The target is the bacterial 50S ribosomal protein L17.

Target sequence: MRHQKNRLLKIDTGAKKKAVYLRVLLTNLVQHGKLTTTQKRGKVVKSEIDHFFSKLLEITARFADEKDARRECIRYITSIIYGDEGKKVIDILLPKYVQEGRKTGFVALYNLGFRTGDAAPKVLLKLL

Starting sequence of the 69-residue minibinder: SIAIFVVFIFMSSRRDERIILRLKRKGSEREIRRFLIRVLRRKIRRLKRSGKYPEKLKIAQNALRKLQQ

Structure prediction before any mutation:
């Protein structure tokens, strides 16, 4: 009994909670256009957002039919971004980056340094 | 192309989609451009009247400017 309980608790932690938390952070960044977080988390979020938009741009280039490209973009967005915030991606952010011809660098990261009494360095991420 | 993809994001009418697809089969780039300009002007008027979506308005205005170059 106790061995099974400990094994199940060990299996249920880590990777699934990190994936959900990452999606929450990505969703918040898309929703607000900015995110303040620790430097470690901020670097991960920046990398994930850059990959996310790079993949979307790849999808737009791969499909000759614009209707098919749009459908696949929406499918990919909903697999990552929670709720209605994905509408901001398809209706505003992606069209903007397509119009700009942007291929990399979708997020700026600003170091906020240490605050008094806070051991973890902070960053501000801003969608460009 | 990329410009048509941006316009497709703003299309809410199956009629407009059918017209674009028909014009693409004809291969007339000038007719496609003229029709896309009409679609965007209509959408810009709606976005200005609404006042709710300034970011969408900027995107639509940028697309129109590029089509008119």
């Amino acid at each position: 009994m106790r061995h099974q309980k400990n094994r199940l608790l060990k299996i249920d932690t880590g990777a699934k909670k990190k994936a959900v938390y990452l999606r929450v952070l990505l969703t918040n960044l898309v929703q607000h256009g900015k995110l303040t977080t620790t430097q470690k988390r901020g670097k991960v979020v920046k990398s994930e957002i850059d990959h996310f938009f790079s993949k979307l741009l790849e999808i737009t280039a791969r499909f000759a039919d614009e209707k098919d490209a749009r459908r696949e973009c929406i499918r990919y967005i909903t697999s990552i971004i929670y709720g209605d915030e994905g509408k901001k991606v398809i209706d505003i952010l992606l069209p903007k980056y397509v119009q700009e011809g942007r291929k990399t660098g979708f997020v700026a990261l600003y170091n906020l340094g240490f605050r008094t009494g806070d051991a973890a360095p902070k960053v501000l991420l801003k969608l460009l | 192309s990329i410009a048509i993809f941006v316009v497709f994001i703003f299309m809410s009418s199956r009629r407009d989609e059918r017209i674009i697809l028909r014009l693409k089969r004809k291969g007339s780039e000038r007719e496609i451009r003229r029709f896309l300009i009409r679609v965007l002007r209509r959408k810009i008027r709606r976005l200005k009247r609404s006042g709710k979506y300034p970011e969408k308005l900027k995107i639509a205005q940028n697309a129109l400017r590029k089509l008119q170059q």

All structures and binding outcomes described here are computer predictions, not measurements.

The first candidate carries F5S in helix 1 of the binder, where F5 lies against target residues T60, E66, A69, R70 and L94. It is expected to be a far weaker binder than the starting design, which remains the reference. No reliable bound arrangement emerges, probably because a small, polar serine cannot replace the broad nonpolar surface of the ring.

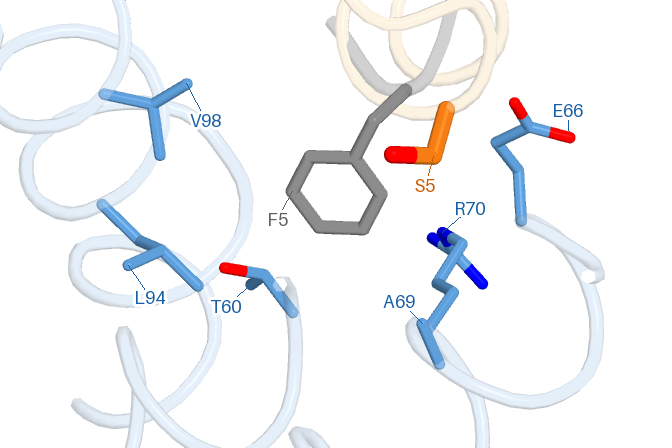
F5S overlaid on the reference pose, with the old side chain in gray, the new one in orange and target residues T60, E66, A69, R70, L94 and V98 in blue. These views use one predicted model apiece and draw its polar contacts as dashes; some don't hold up in repeat predictions, and the text doesn't count them.

In helix 4, I59K replaces an isoleucine that rests on the target's I92 and P95 and makes a backbone hydrogen bond to its Q99. This candidate comes out far behind in the prediction. It cannot be placed on the target with confidence, which may reflect the cost of bringing a charge onto a nonpolar patch.

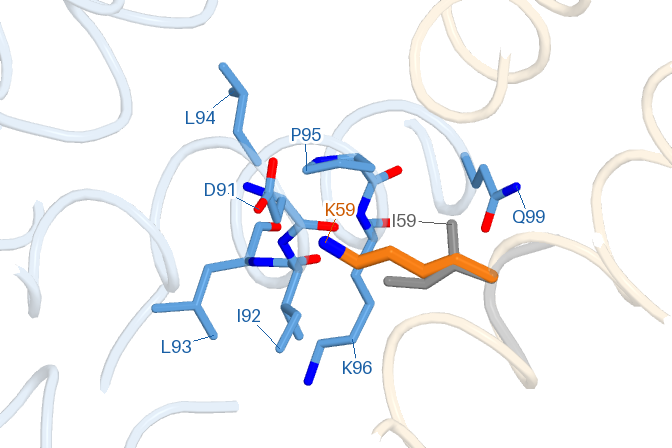
I59K overlaid on the reference pose, with target residues D91 to K96 and Q99.

I59Y puts an aromatic ring at the same site, over the target's I92 and P95. Binding is again predicted to be much worse, and the placement is again uncertain. Since tyrosine is uncharged, the two results together suggest that this position needs the compact, branched shape of isoleucine as well as its nonpolar character.

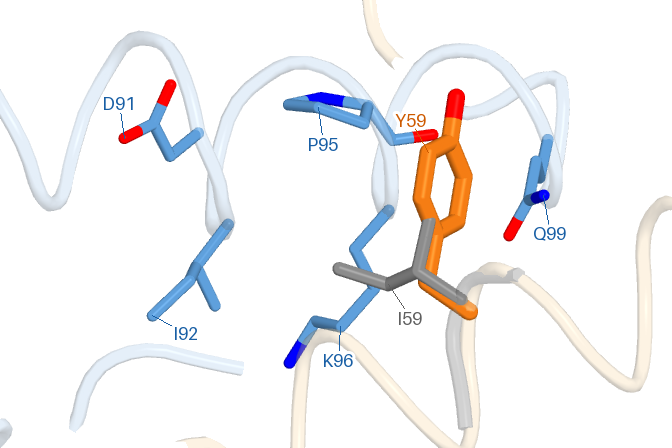
I59Y overlaid on the reference pose, with target residues D91, I92, P95, K96 and Q99.

The next candidate combines I2A and I4H in helix 1, where I2 touches the target's V98 and I4 its E66. The pair is predicted to boost binding, and both mutations enter the reference. The new side chains only graze those partners, while the binder's I9 gains contact with target R70 and I90. The helix may settle more favorably around I9, but neither mutation can be credited alone.

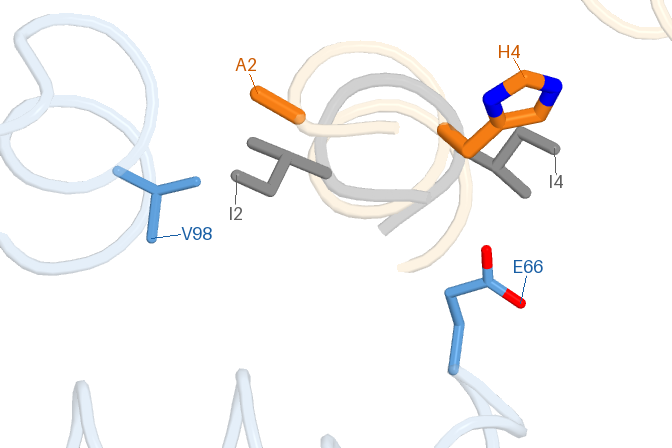
I2A and I4H, with target residues V98 and E66.

N62T alters a helix 4 residue that only brushes the target's Q99. The prediction is essentially unchanged, and the mutation is not kept. Threonine sits more closely against Q99, and the binder's A2 now meets target V98, but these contacts appear to add little.

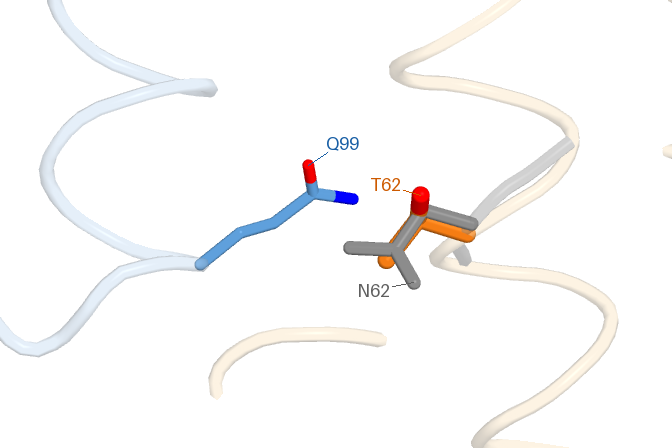
N62T beside target residue Q99.

In helix 1, F10L replaces a ring that makes only glancing contact with the target's D91. This candidate comes out ahead in the prediction and becomes the reference. L10 has no lasting contact with the target; elsewhere, the binder's V6 gains target V98, and its K56 loses both packing and a salt bridge with D91. The contacts do not clearly explain the gain, though a smaller side chain might let the helices sit differently.

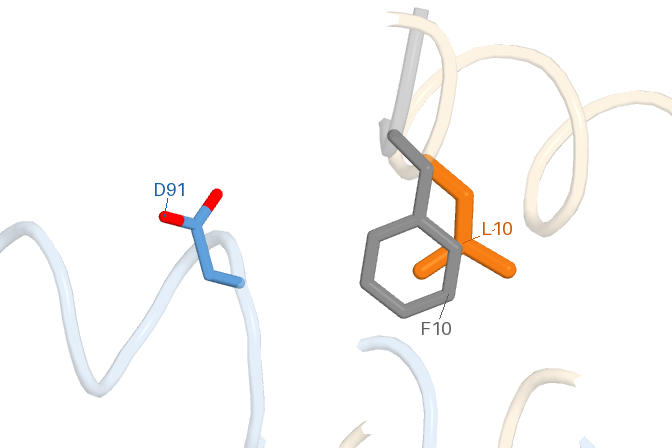
F10L beside target residue D91.

I20F changes a helix 2 residue that has no persistent contact with the target. The candidate is expected to be a stronger binder, so F20 is carried forward. The ring reaches the target's E66, and the neighboring binder residue L21 now lies against target K67. Glutamate and lysine have nonpolar stems beneath their charged tips, and covering these plausibly extends the interface.

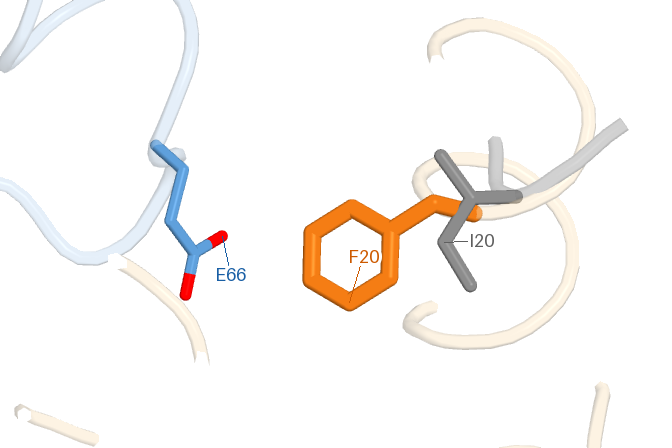
I20F beside target residue E66.

L21P then replaces the helix 2 leucine that rests on the target's K67. It is predicted to diminish binding sharply, and the reference keeps its leucine. Proline makes no stable contact, and the binder's F20 and K24 lose their packing and salt bridge, respectively, with target E66. Proline lacks the amide hydrogen that a helix uses for backbone bonding, so it probably distorts this whole stretch.

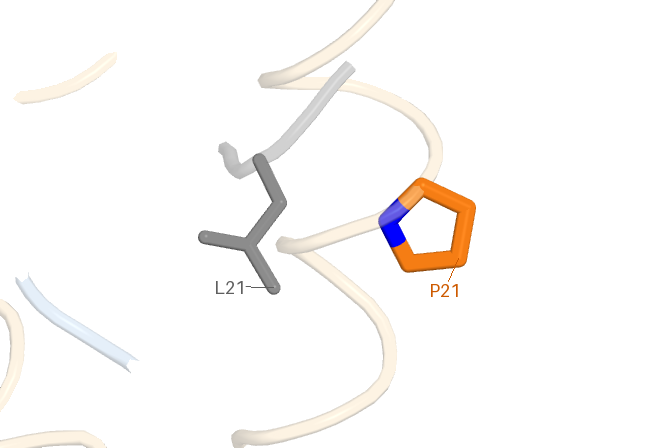
L21P with the reference binder overlaid on the new pose and no target residue near enough to be drawn.

A2L enlarges the helix 1 alanine that lightly touches the target's V98. The candidate comes out about level in the prediction, so alanine stays. Leucine contacts target T60 and V98, while the binder's H4 and F5 pick up target E66 and R70, respectively. Extra packing at this end of the helix seems to bring no net benefit.

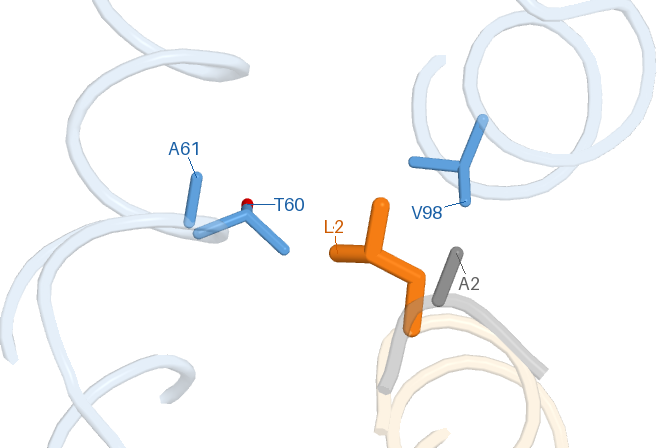
A2L with target residues T60, A61 and V98.

Another candidate pairs E17D in helix 2 with E55W in helix 4. In the reference, E17 forms a salt bridge with the target's R70, and E55 leans on its I92. This candidate is predicted to bind far worse, and neither mutation is kept. The binder adopts a different pose, in which D17 forms a salt bridge with target K126, while W55 lies on target P95 and makes a backbone hydrogen bond to Q99. The shorter acid, the bulky ring or both may disfavor the earlier arrangement; their effects cannot be separated.

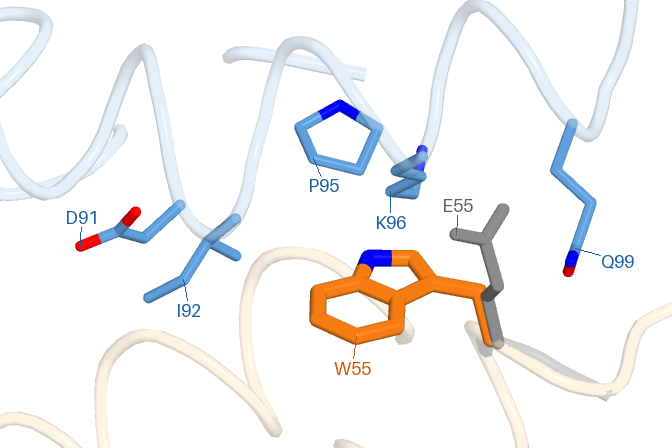
E55W with the reference binder overlaid on the new pose, showing target residues D91, I92, P95, K96 and Q99.

H4Y exchanges the helix 1 histidine that skims the target's E66 for a larger ring. Predicted binding hardly moves, and the reference retains H4. Tyrosine packs against E66, as does the binder's K24, which also gains a hydrogen bond to the backbone of target A64. As at position 2, closer contact here appears dispensable.

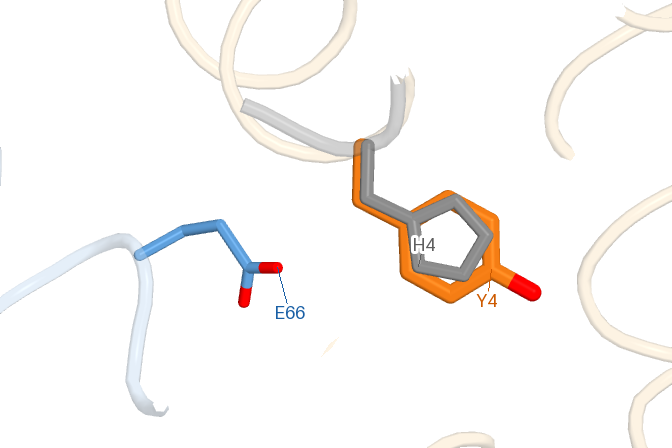
H4Y beside target residue E66.

In helix 4, A63Y replaces an alanine that just reaches the target's Q99. The candidate falls far behind in the prediction and is set aside. Tyrosine rests on Q99 and hydrogen-bonds to the target backbone at P95 and Q99, while the binder's K56 and N62 gain polar links to target D91 and Q99. However, binder F5 loses target L94, and binder V6 and K66 both lose their hold on Q99. The large ring probably makes room for itself at the expense of more valuable contacts.

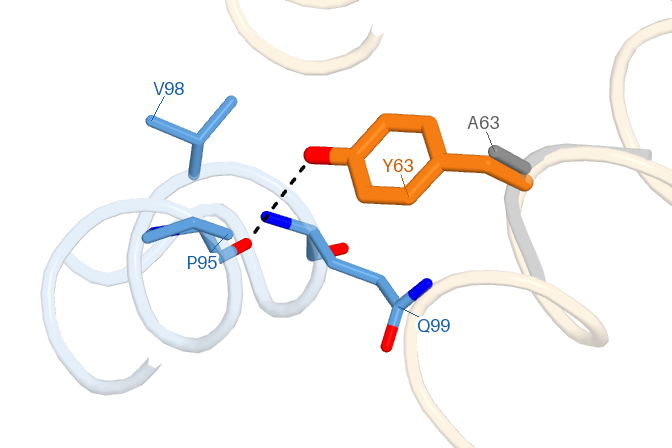
A63Y with target residues P95, V98 and Q99.

K24N replaces the helix 2 lysine that forms a salt bridge with the target's E66. The result is expected to be a much weaker binder, so K24 stays. Asparagine finds no consistent partner, and the binder shifts on the target. Being short and neutral, it cannot reproduce the charge pair, which likely helps to hold helix 2 in place.

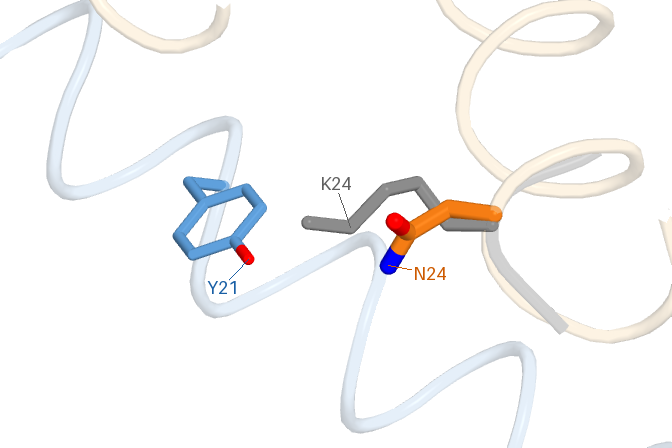
K24N with the reference binder overlaid on the new pose, showing target residue Y21.

F8Y adds a hydroxyl to the helix 1 ring that lies across the target's E66, K67 and R70. The candidate is predicted to bind about as well as the reference and does not replace it. Tyrosine keeps the same partners; the binder's H4 gains contact with E66, and its E17 loses the salt bridge to R70. The ring common to both residues is probably what matters here.

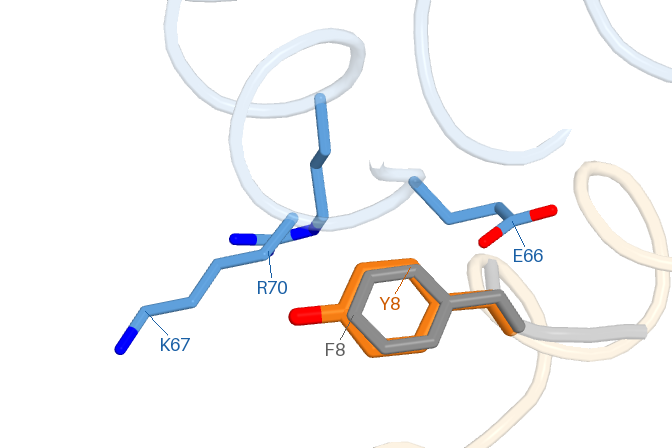
F8Y with target residues E66, K67 and R70.

F20R puts a positive charge in place of the helix 2 ring that covers the target's E66. This mutation is predicted to diminish binding greatly and is not adopted. Arginine forms salt bridges with target D65 and E66, and the binder's H4 and K56 gain packing contacts. Meanwhile, binder L21 leaves target K67, and binder E17 loses its bridge to target R70. Exposed charge pairs compete with water and may not repay the lost packing. With isoleucine also behind phenylalanine in the prediction, the position seems to favor both reach and a nonpolar surface.

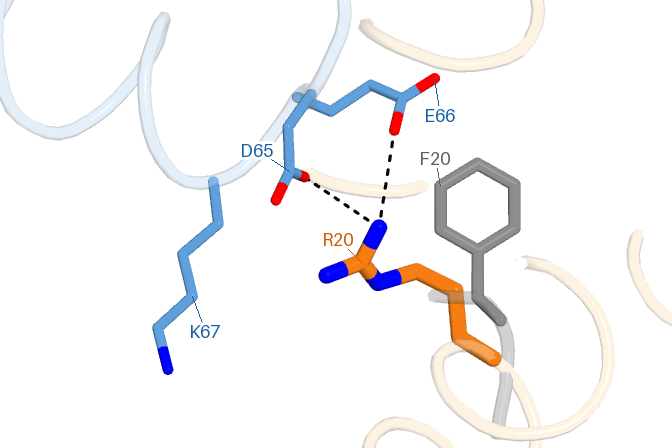
F20R with target residues D65, E66 and K67.

In helix 1, I9Y replaces an isoleucine nestled against the target's R70, I90 and P95. The prediction puts this candidate far behind, leaving the reference unchanged. Tyrosine keeps those partners, adds target T60 and L94, and hydrogen-bonds to T60; the binder's E55 and N62 also gain contacts with target K96 and Q99. Yet binder F5 loses L94, and binder V6 and I59 both lose P95. The larger side chain appears to crowd its neighbors off the nonpolar patch that they share.

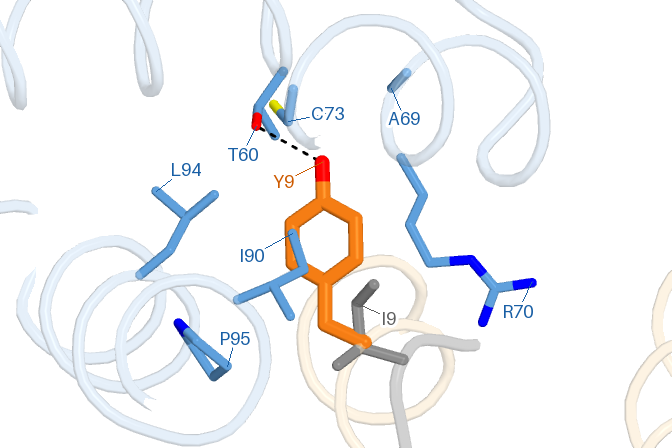
I9Y with target residues T60, A69, R70, C73, I90, L94 and P95.

The best design of the series carries I2A, I4H, F10L and I20F. It is predicted to bind far better than the starting design, and its interface is modelled with confidence.

Final sequence: SAAHFVVFILMSSRRDERIFLRLKRKGSEREIRRFLIRVLRRKIRRLKRSGKYPEKLKIAQNALRKLQQ

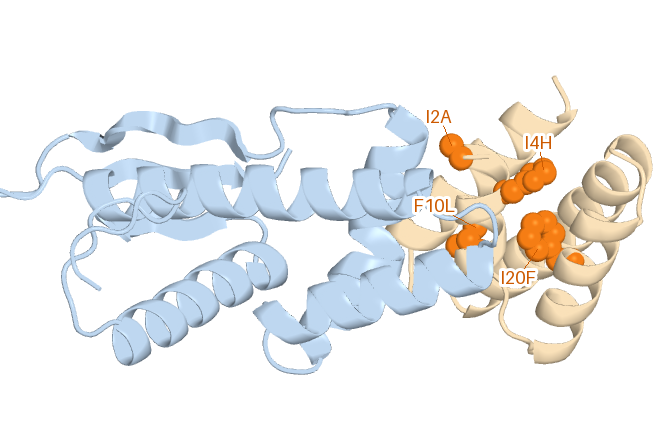
The whole final complex, with the target in pale blue, the binder in pale orange and the side chains that differ from the start as orange spheres.

For this target, the predictions favor a closely fitted nonpolar center built from helices 1 and 4. It consists of a phenylalanine at binder position 5 against target T60, E66, A69 and L94, together with compact, branched side chains at positions 6, 9 and 59 around target P95. An aromatic ring at position 8, either phenylalanine or tyrosine, covers target E66, K67 and R70. Helix 2 extends this surface with F20 and L21 and supplies K24 to pair with target E66. Around the edge, binder E17 pairs with target R70, binder E55 and K56 rest on target I92, and binder K66 bonds to the backbone of target Q99, although their individual worth is not established. Leucine is preferred to phenylalanine at position 10, while positions 2, 4 and 62 allow some variation.

The predictions disfavor tyrosine in place of the smaller residues at 9, 59 and 63, a small polar residue at 5, positive charge at 20 or 59, proline within helix 2 and loss of the lysine at 24. Above all, they favor preserving the fit of the central residues over adding contacts that displace them.